Biochemist: The target is a subtilisin inhibitor domain-containing protein from Micromonosporaceae.

Target sequence: MRARRVLGALALAGALSLAGAQGAAAGADGVTEFEIYTVNGVKTLTCAPDGGTHPHAKAACAEIDAARGNIAAVPRLPGYGCLDEWDPVLIGVTGTWRGQEVLFSSFESNKGCAAIRHGHIFWY

Starting minibinder sequence: MITPEEFLRRMRELYEDYRSSPGSDEDRQEAYRRFRRKLFAIANEVTPNATVSEARELFRVAQAYQA

Predicted starting complex, target first:
Amino acid sequence: MRARRVLGALALAGALSLAGAQGAAAGADGVTEFEIYTVNGVKTLTCAPDGGTHPHAKAACAEIDAARGNIAAVPRLPGYGCLDEWDPVLIGVTGTWRGQEVLFSSFESNKGCAAIRHGHIFWY
Amino acid sequence: MITPEEFLRRMRELYEDYRSSPGSDEDRQEAYRRFRRKLFAIANEVTPNATVSEARELFRVAQAYQA
């Protein structure tokens, strides 16, 4: 495999941004940012402030906070069912929640089930 | 326990087997679905023992094959 020289060295420039020096709300306890993986692609998600390429960032962030960063504990979207088909897909999350590493994966029965199993996190 | 490098090696082998499958469109679609299922099962097996960086690479590779 080609070593994907993915840019870890540039993190030093970001250290000069003086995290916590901006007088923002007390939300500088640690970065909350994720990469989210479904059959429909990779999305980025940030929280506090809510953003990234995720189309439902506000809802997903609220759900993740309610579960204290535990992706597995985020409940199924209410009022949704999924078909009983076996065409499995992989979903996943990597990143940090308030500075704490988050790693989640699940092998779901099909893409419809994958989309609704954890609130809005994989709903795209 | 399978490493990210071993995962990628197995994935390349599975992909080559898929590419050499019989030529009918139905047979190739079935071969692709079988390849995808094996890929996802291996990726899901590896993730609990991976670092975040290794898991990120595994997910990117797996996503590339999820057409």
């Amino acid at each position: 495999m080609r070593a994907r020289r993915v840019l870890g060295a540039l993190a030093l420039a970001g250290a000069l941004s003086l995290a916590g020096a901006q007088g923002a709300a007390a939300g500088a306890d640690g970065v909350t940012e994720f990469e989210i993986y479904t059959v429909n692609g990779v999305k980025t998600l940030t929280c506090a402030p809510d953003g990234g390429t995720h189309p439902h960032a506000k809802a997903a962030c609220a759900e993740i906070d309610a579960a204290r960063g535990n992706i597995a504990a985020v409940p199924r979207l209410p009022g949704y069912g999924c078909l009983d088909e076996w065409d499995p897909v992989l979903i996943g999350v990597t990143g940090t929640w308030r500075g704490q590493e988050v790693l989640f994966s699940s092998f779901e029965s099909n893409k419809g089930c994958a989309a609704i199993r954890h609130g809005h996190i994989f709903w795209y | 326990m399978i490493t990210p490098e071993e995962f990628l090696r197995r994935m390349r082998e599975l992909y080559e087997d898929y590419r050499s499958s019989p030529g009918s469109d139905e047979d190739r679609q079935e071969a692709y679905r079988r390849f995808r299922r094996k890929l996802f099962a291996i990726a899901n097996e590896v993730t609990p023992n991976a670092t975040v960086s290794e898991a990120r690479e595994l997910f990117r590779v797996a996503q590339a094959y999820q057409a």

Structural biologist: All the structures and binding changes here are computational predictions, not observations.

Biochemist: What happens with R56H and Q63I, both in the binder's third helix?

Structural biologist: Predicted affinity is lower. The changes replace a long, charged side chain and a polar amide, but neither this design nor the starting one settles reliably on the target, so contacts cannot explain the result. The start remains the best design so far.

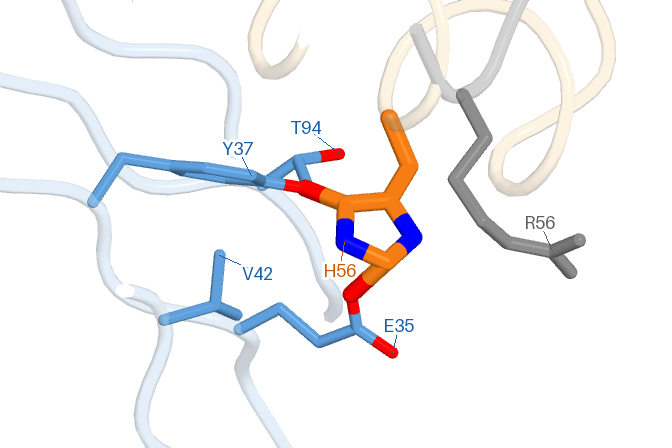
R56H near target Glu35, Tyr37, Val42 and Thr94, with the old binder laid onto the new pose; close-ups show old side chains in gray, new ones in orange and target residues in blue. Only one of the repeated predictions is pictured each time, with dashes for its possible hydrogen bonds; the description keeps to bonds found in a majority of the models.

Biochemist: How about R37H in the second helix, with A55P in the third?

Structural biologist: This is expected to be a weaker binder, so neither is kept. Proline lacks the backbone NH that helices use for hydrogen bonding and might disturb the third helix, but the binding mode is too uncertain to say.

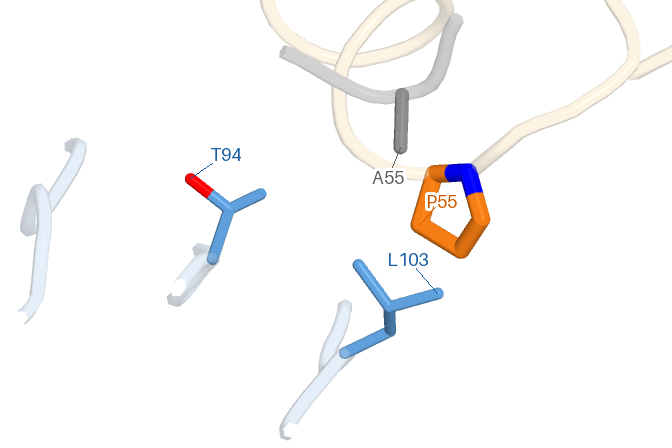
A55P with target Thr94 and Leu103.

Biochemist: And A62N in the third helix, with Q66F in the tail after it?

Structural biologist: The pair is predicted to diminish binding and is dropped. It adds an amide and an aromatic ring near the binder's end, with no trustworthy contacts to interpret.

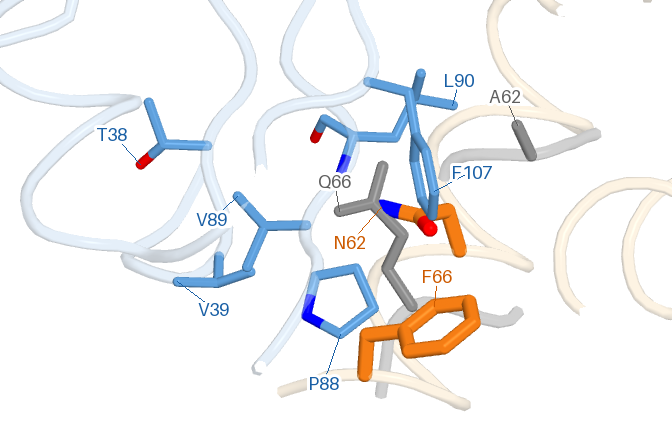
Q66F and A62N near target Val39, Val89 and Leu90.

Biochemist: What about L8G and R12F in the first helix, plus F40Y in the second?

Structural biologist: Predicted affinity falls, and the starting sequence stays. Glycine tends to destabilize helices, which may matter, but the placement is still unresolved and no single change can be blamed.

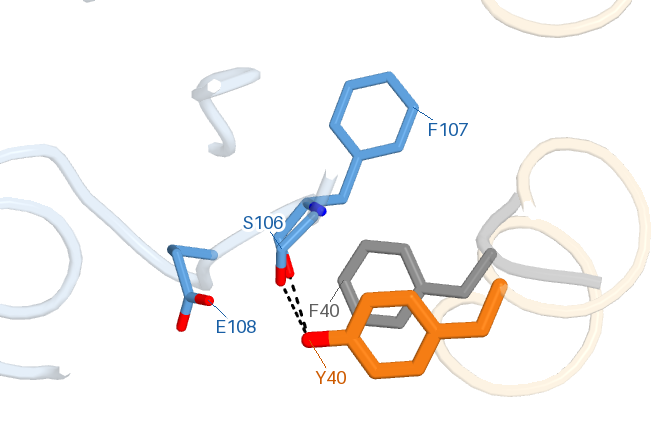
F40Y near target Ser106, Phe107 and Glu108, with the old binder laid onto the new pose.

Biochemist: What do N44H in the second helix and V52I in the third do?

Structural biologist: They are predicted to boost binding. Where the old residues had no dependable contacts, a defined interface appears on the target's strands. Binder His44 hydrogen-bonds to target Ser105 and rests against Ser106 and Phe107, while binder Ile52 meets target Glu101 and Leu103. Histidine offers both a polar group and a flat ring, which plausibly suits serines beside a phenylalanine, and isoleucine adds nonpolar reach. The changes share the credit, and this becomes the best design so far.

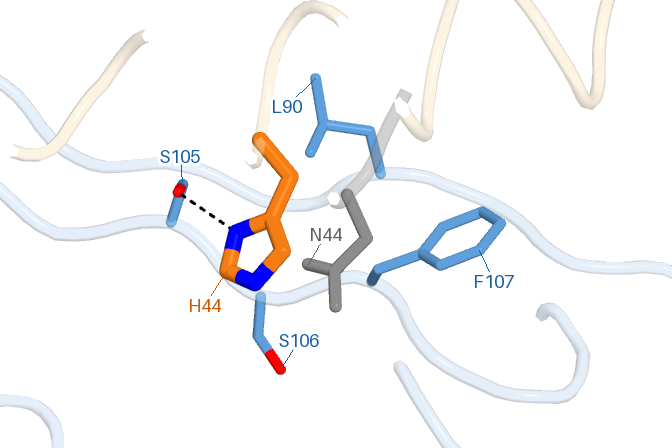
N44H with target Leu90, Ser105, Ser106 and Phe107.

Biochemist: Suppose we add F40M and A43V in the second helix, and A55L and Y65F in the third?

Structural biologist: Predicted affinity is much lower, and the defined binding mode is lost. Binder Phe40 had covered target Val89, Leu90 and Phe107. Binder Ala43 grazed target Leu90, binder Ala55 touched target Leu103, and binder Tyr65 had no regular partner. Removing the ring or crowding the alanine sites could be responsible. All four are discarded.

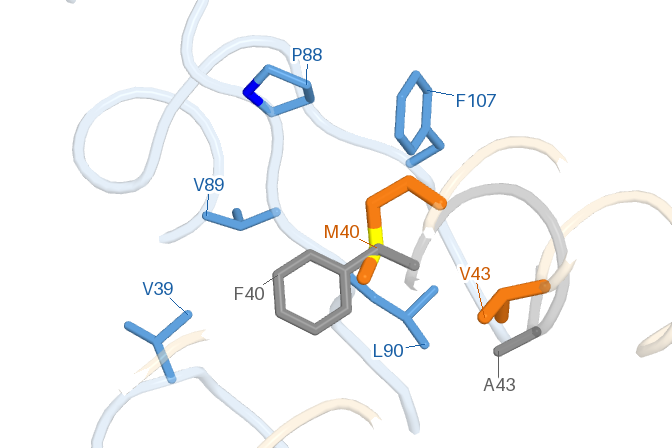
F40M and A43V near target Val89, Leu90 and Phe107.

Biochemist: And A41D alone, in the second helix?

Structural biologist: It is expected to be a weaker binder and is not kept. Binder Ala41 lay against target Phe107, and with aspartate the binder has no clear placement. A carboxylate probably gives up water there without finding a polar partner.

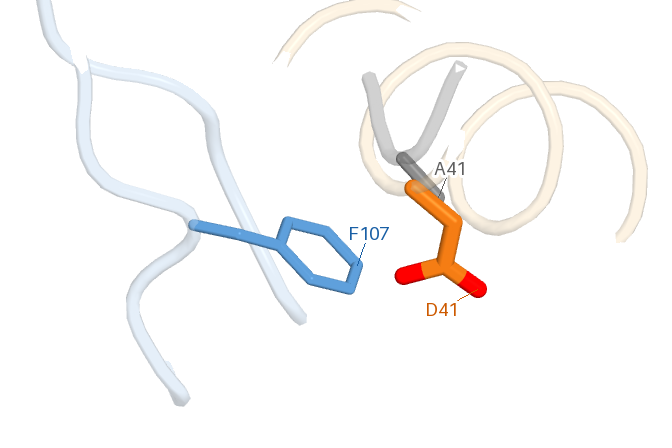
A41D beside target Phe107, with the variant laid onto the earlier design's pose.

Biochemist: What about T47I, toward the end of that helix?

Structural biologist: Predicted affinity is higher, making this the best design so far. Binder Ile47 touches target Leu103 and Ser105, just as threonine did. Trading a hydroxyl for more hydrocarbon likely makes a better match to the leucine. The predicted gain comes even though binder Arg60 loses its salt bridge to target Glu35.

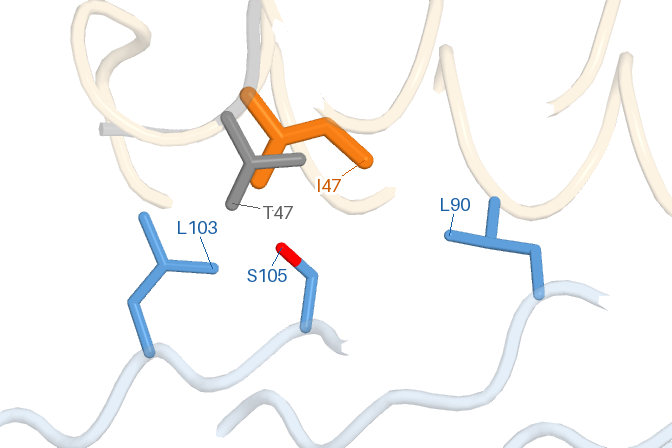
T47I with target Leu90, Leu103 and Ser105.

Biochemist: How does a design with R36I, F40I, A41V and R56L fare?

Structural biologist: It is expected to be a far weaker binder, with no reliable docking arrangement, and is set aside. Binder Arg36 had a salt bridge to target Asp87, and binder Arg56 had one to target Glu35 while also touching Thr94. Aliphatic side chains can make neither bridge. The binder's Phe40 ring and Ala41, both against target Phe107, are replaced too, so the lost charges are only one likely cause.

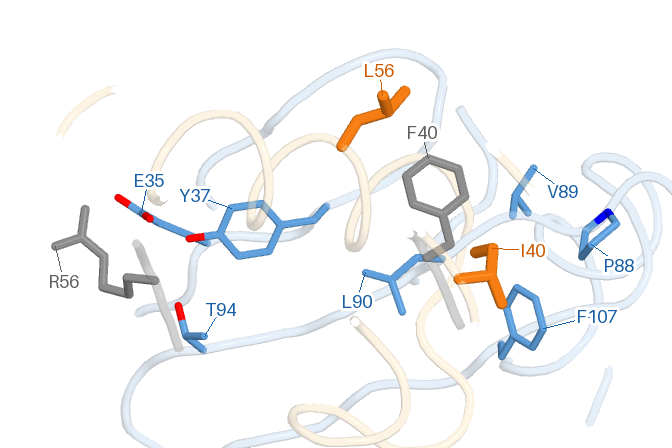
R56L and F40I near target Glu35, Leu90, Thr94 and Phe107, with the variant laid onto the earlier design's pose.

Biochemist: And A41L, L58V and Q66Y?

Structural biologist: These are predicted to boost binding, and all three are carried forward. Binder Leu41 keeps alanine's contact with target Phe107 and offers more nonpolar surface. In the tail, Gln66 had touched target Val39 and hydrogen-bonded to its backbone. Binder Tyr66 spans target Val39 and Val89 and bonds to the Leu90 backbone instead, a plausible use of a ring with a polar tip. Binder position 58, in the third helix, makes no lasting contact either way. The individual contributions are unknown.

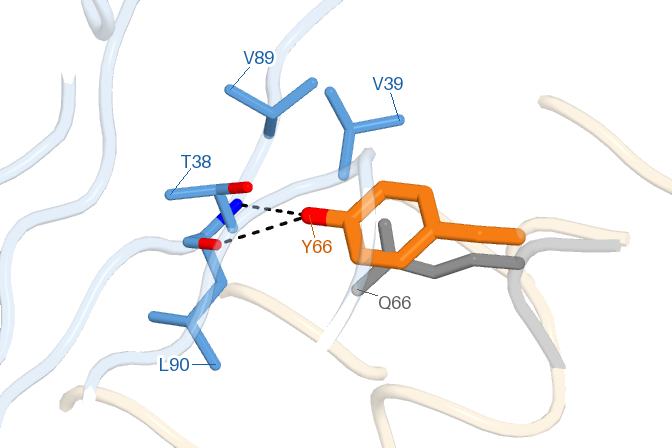
Q66Y with target Thr38, Val39, Val89 and Leu90.

Biochemist: What comes of R36K and F40Y, with F59H in the third helix?

Structural biologist: Predicted affinity drops sharply, so these are left out. The binder repositions, although Lys36 keeps the salt bridge to target Asp87. Binder Tyr40 holds target Phe107 but loses Val89 and Leu90. Binder His59 retains target Tyr37 and Leu90, without phenylalanine's reach to Gly92, Thr94 and Ser105. Binder Arg37 also leaves target Pro88, and binder His44 no longer lies against the two serines. The interface seems to loosen broadly, with no clear single cause.

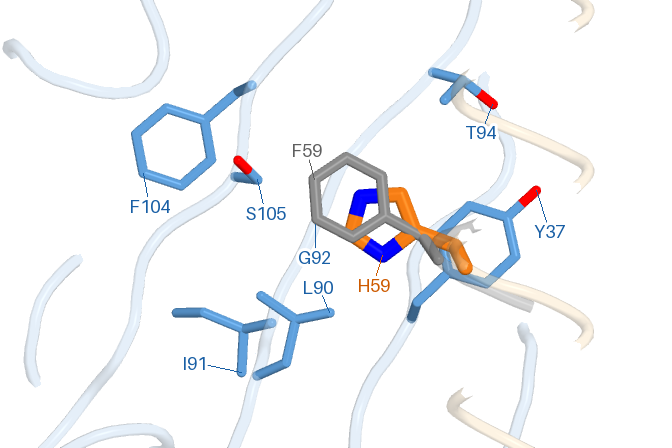
F59H near target Tyr37, Leu90, Gly92, Thr94 and Ser105, with the old binder laid onto the new pose.

Biochemist: What about R37Q, F59H and Q63L?

Structural biologist: Predicted affinity is about the same, and the best design so far stands. Binder Gln37 touches target Pro88 as arginine did, and binder His59 keeps target Tyr37, Leu90 and Gly92 but loses Thr94 and Ser105. Binder Leu63 leans on target Tyr37, giving up glutamine's hydrogen bond to the Thr38 backbone and its contacts with Gly41 and Val42. Binder Phe40 gains target Val39, while binder Tyr66 loses target Val89. The gains and losses may simply cancel.

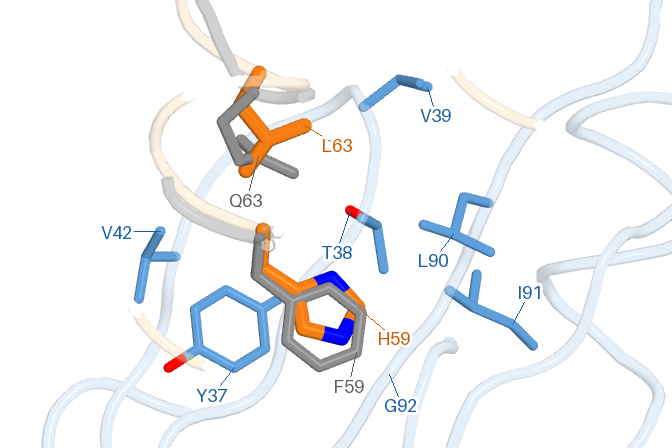
F59H and Q63L near target Tyr37, Thr38, Leu90 and Gly92.

Biochemist: And F40I, L41F, H44D and I52V?

Structural biologist: That is expected to be a much weaker binder, and none is adopted. The binder sits differently. Its Ile40 still reaches target Val89, Leu90 and Phe107, but its Phe41 loses Phe107. Binder Asp44 only brushes that ring, lacking histidine's Ser105 hydrogen bond and its contacts with Leu90 and Ser106. Binder Val52 keeps target Glu101 but loses Leu103. Losing histidine is a plausible cause, though it is not isolated.

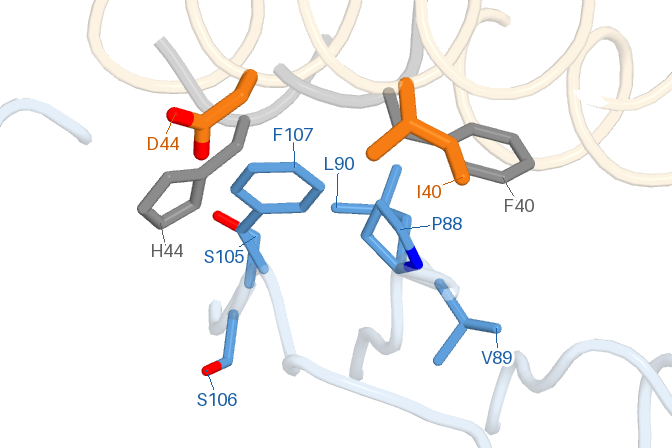
H44D and F40I near target Leu90, Ser105, Ser106 and Phe107.

Biochemist: What does A62Y do by itself?

Structural biologist: It is predicted to diminish binding greatly and is rejected. Binder Ala62 only skimmed target Leu90, whereas tyrosine contacts Val89 and Leu90 and hydrogen-bonds to the Leu90 backbone. But the binder moves. Its Arg37 loses target Pro88, its Phe40 trades Leu90 for Pro88, and its Leu41 loses Phe107, although its Phe59 gains Leu103. The bulky ring apparently makes its own contacts at the second helix's expense.

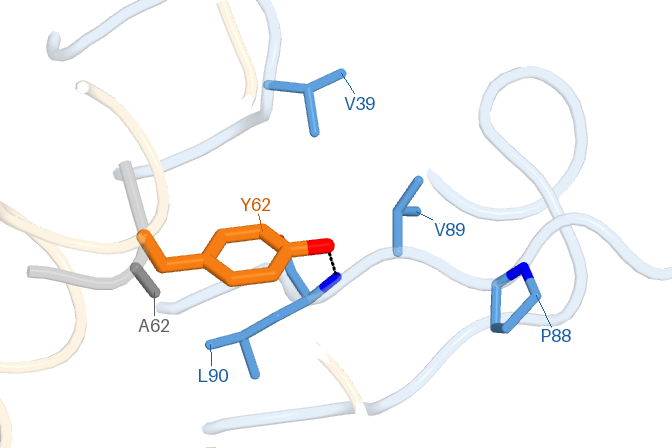
A62Y with target Val39, Pro88, Val89 and Leu90.

Biochemist: How about F40Y with I42L, both in the second helix?

Structural biologist: Predicted affinity rises, and this is now the best design so far. Binder Tyr40 keeps phenylalanine's contacts with target Val89, Leu90 and Phe107 and adds Pro88. Binder position 42 has no persistent target partner before or after. Elsewhere, binder Ile52 gains target Thr94 and binder Arg56 lies against target Glu35, while binder Tyr66 loses target Val89. Broader coverage by tyrosine may help, but F40Y also appears in two designs predicted to be weaker, so its companions seem to matter.

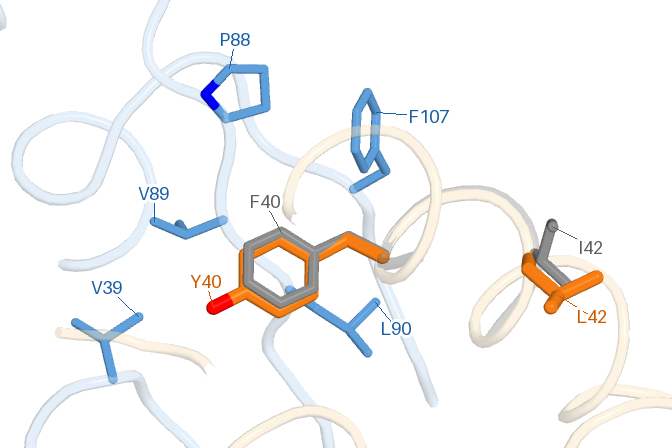
F40Y and I42L with target Pro88, Val89, Leu90 and Phe107, the old binder laid onto the new pose.

Biochemist: And R36K on its own?

Structural biologist: This is expected to be a weaker binder, so arginine stays. Binder Arg36 had its salt bridge to target Asp87, while lysine makes no consistent contact. Lysine did form that bridge in an earlier design, so arginine's longer reach and broader charged group probably just make the pairing more dependable.

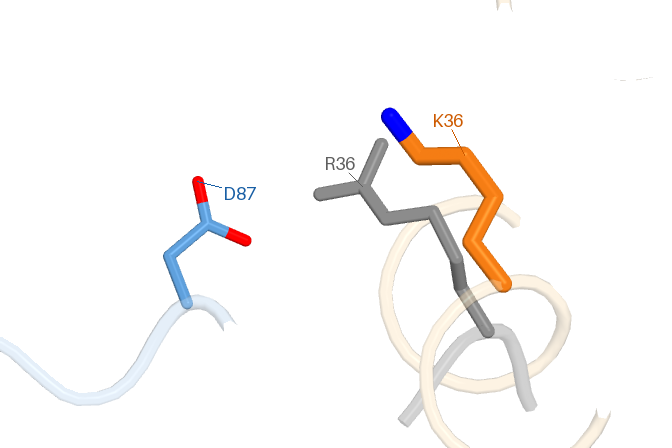
R36K with target Asp87.

Biochemist: What about M11A in the first helix, with R37Q, F59H and Q63L?

Structural biologist: They are predicted to boost binding, and all four are kept. Binder Gln37 retains arginine's contact with target Trp86 and exchanges Pro88 for Phe107. Binder His59 keeps target Tyr37, Leu90, Gly92 and Ser105, losing only Thr94. Binder Leu63 again swaps the Thr38 backbone bond for contact with target Tyr37. Binder Arg33 and Arg36 draw onto the target's Asp87 and Pro88 loop, with Arg36 bonding to the Pro88 backbone. Meanwhile binder His44 loses target Ser106 and Phe107, and binder Ile47 loses target Leu103.

Three of these changes were neutral together earlier, so the difference may come from M11A, the Tyr40 and Leu42 background, or both. Position 11 stays clear of the target, so any effect there is presumably indirect.

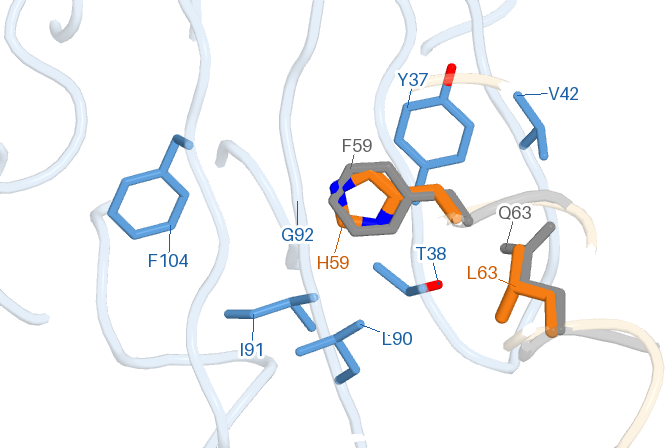
F59H and Q63L near target Tyr37, Thr38, Leu90 and Gly92.

Biochemist: Which design is best overall?

Structural biologist: That one. Its predicted affinity is far higher than the start's, and its interface is modelled with confidence.

Final sequence: MITPEEFLRRARELYEDYRSSPGSDEDRQEAYRRFRQKLYLLAHEVIPNATISEAREVHRVALAYYA

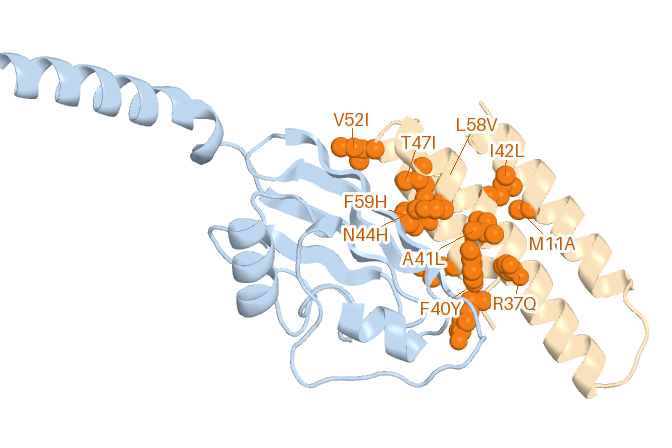
The whole final complex, with the target in pale blue, the binder in pale orange and side chains that differ from the start as orange spheres.

Biochemist: So what does this target want from a binder?

Structural biologist: The predictions favor two helices laid across its strands. On the binder's second helix, they favor an aromatic ring at 40 over target Pro88, Val89, Leu90 and Phe107, leucine at 41 against Phe107, histidine at 44 to hydrogen-bond with Ser105, and isoleucine at 47. Binder Arg36 pairs with target Asp87, flanked by binder Arg33 and Gln37 along the same target loop.

On the third helix, the favored design has isoleucine at 52 against target Gly95 and Glu101, and arginines at 56 and 60 paired with target Glu35. A ring at 59 covers target Tyr37, Leu90 and Gly92, leucine at 63 meets Tyr37, and tyrosine in the tail at 66 meets Val39. Many of these preferences rest on grouped changes.

The clearest things to avoid in the binder, each predicted to diminish binding on its own, are aspartate at 41, lysine at 36 and a bulky tyrosine at 62. Less certainly, the predictions disfavor losing the ring at 40, the histidine at 44 or the charge at 56.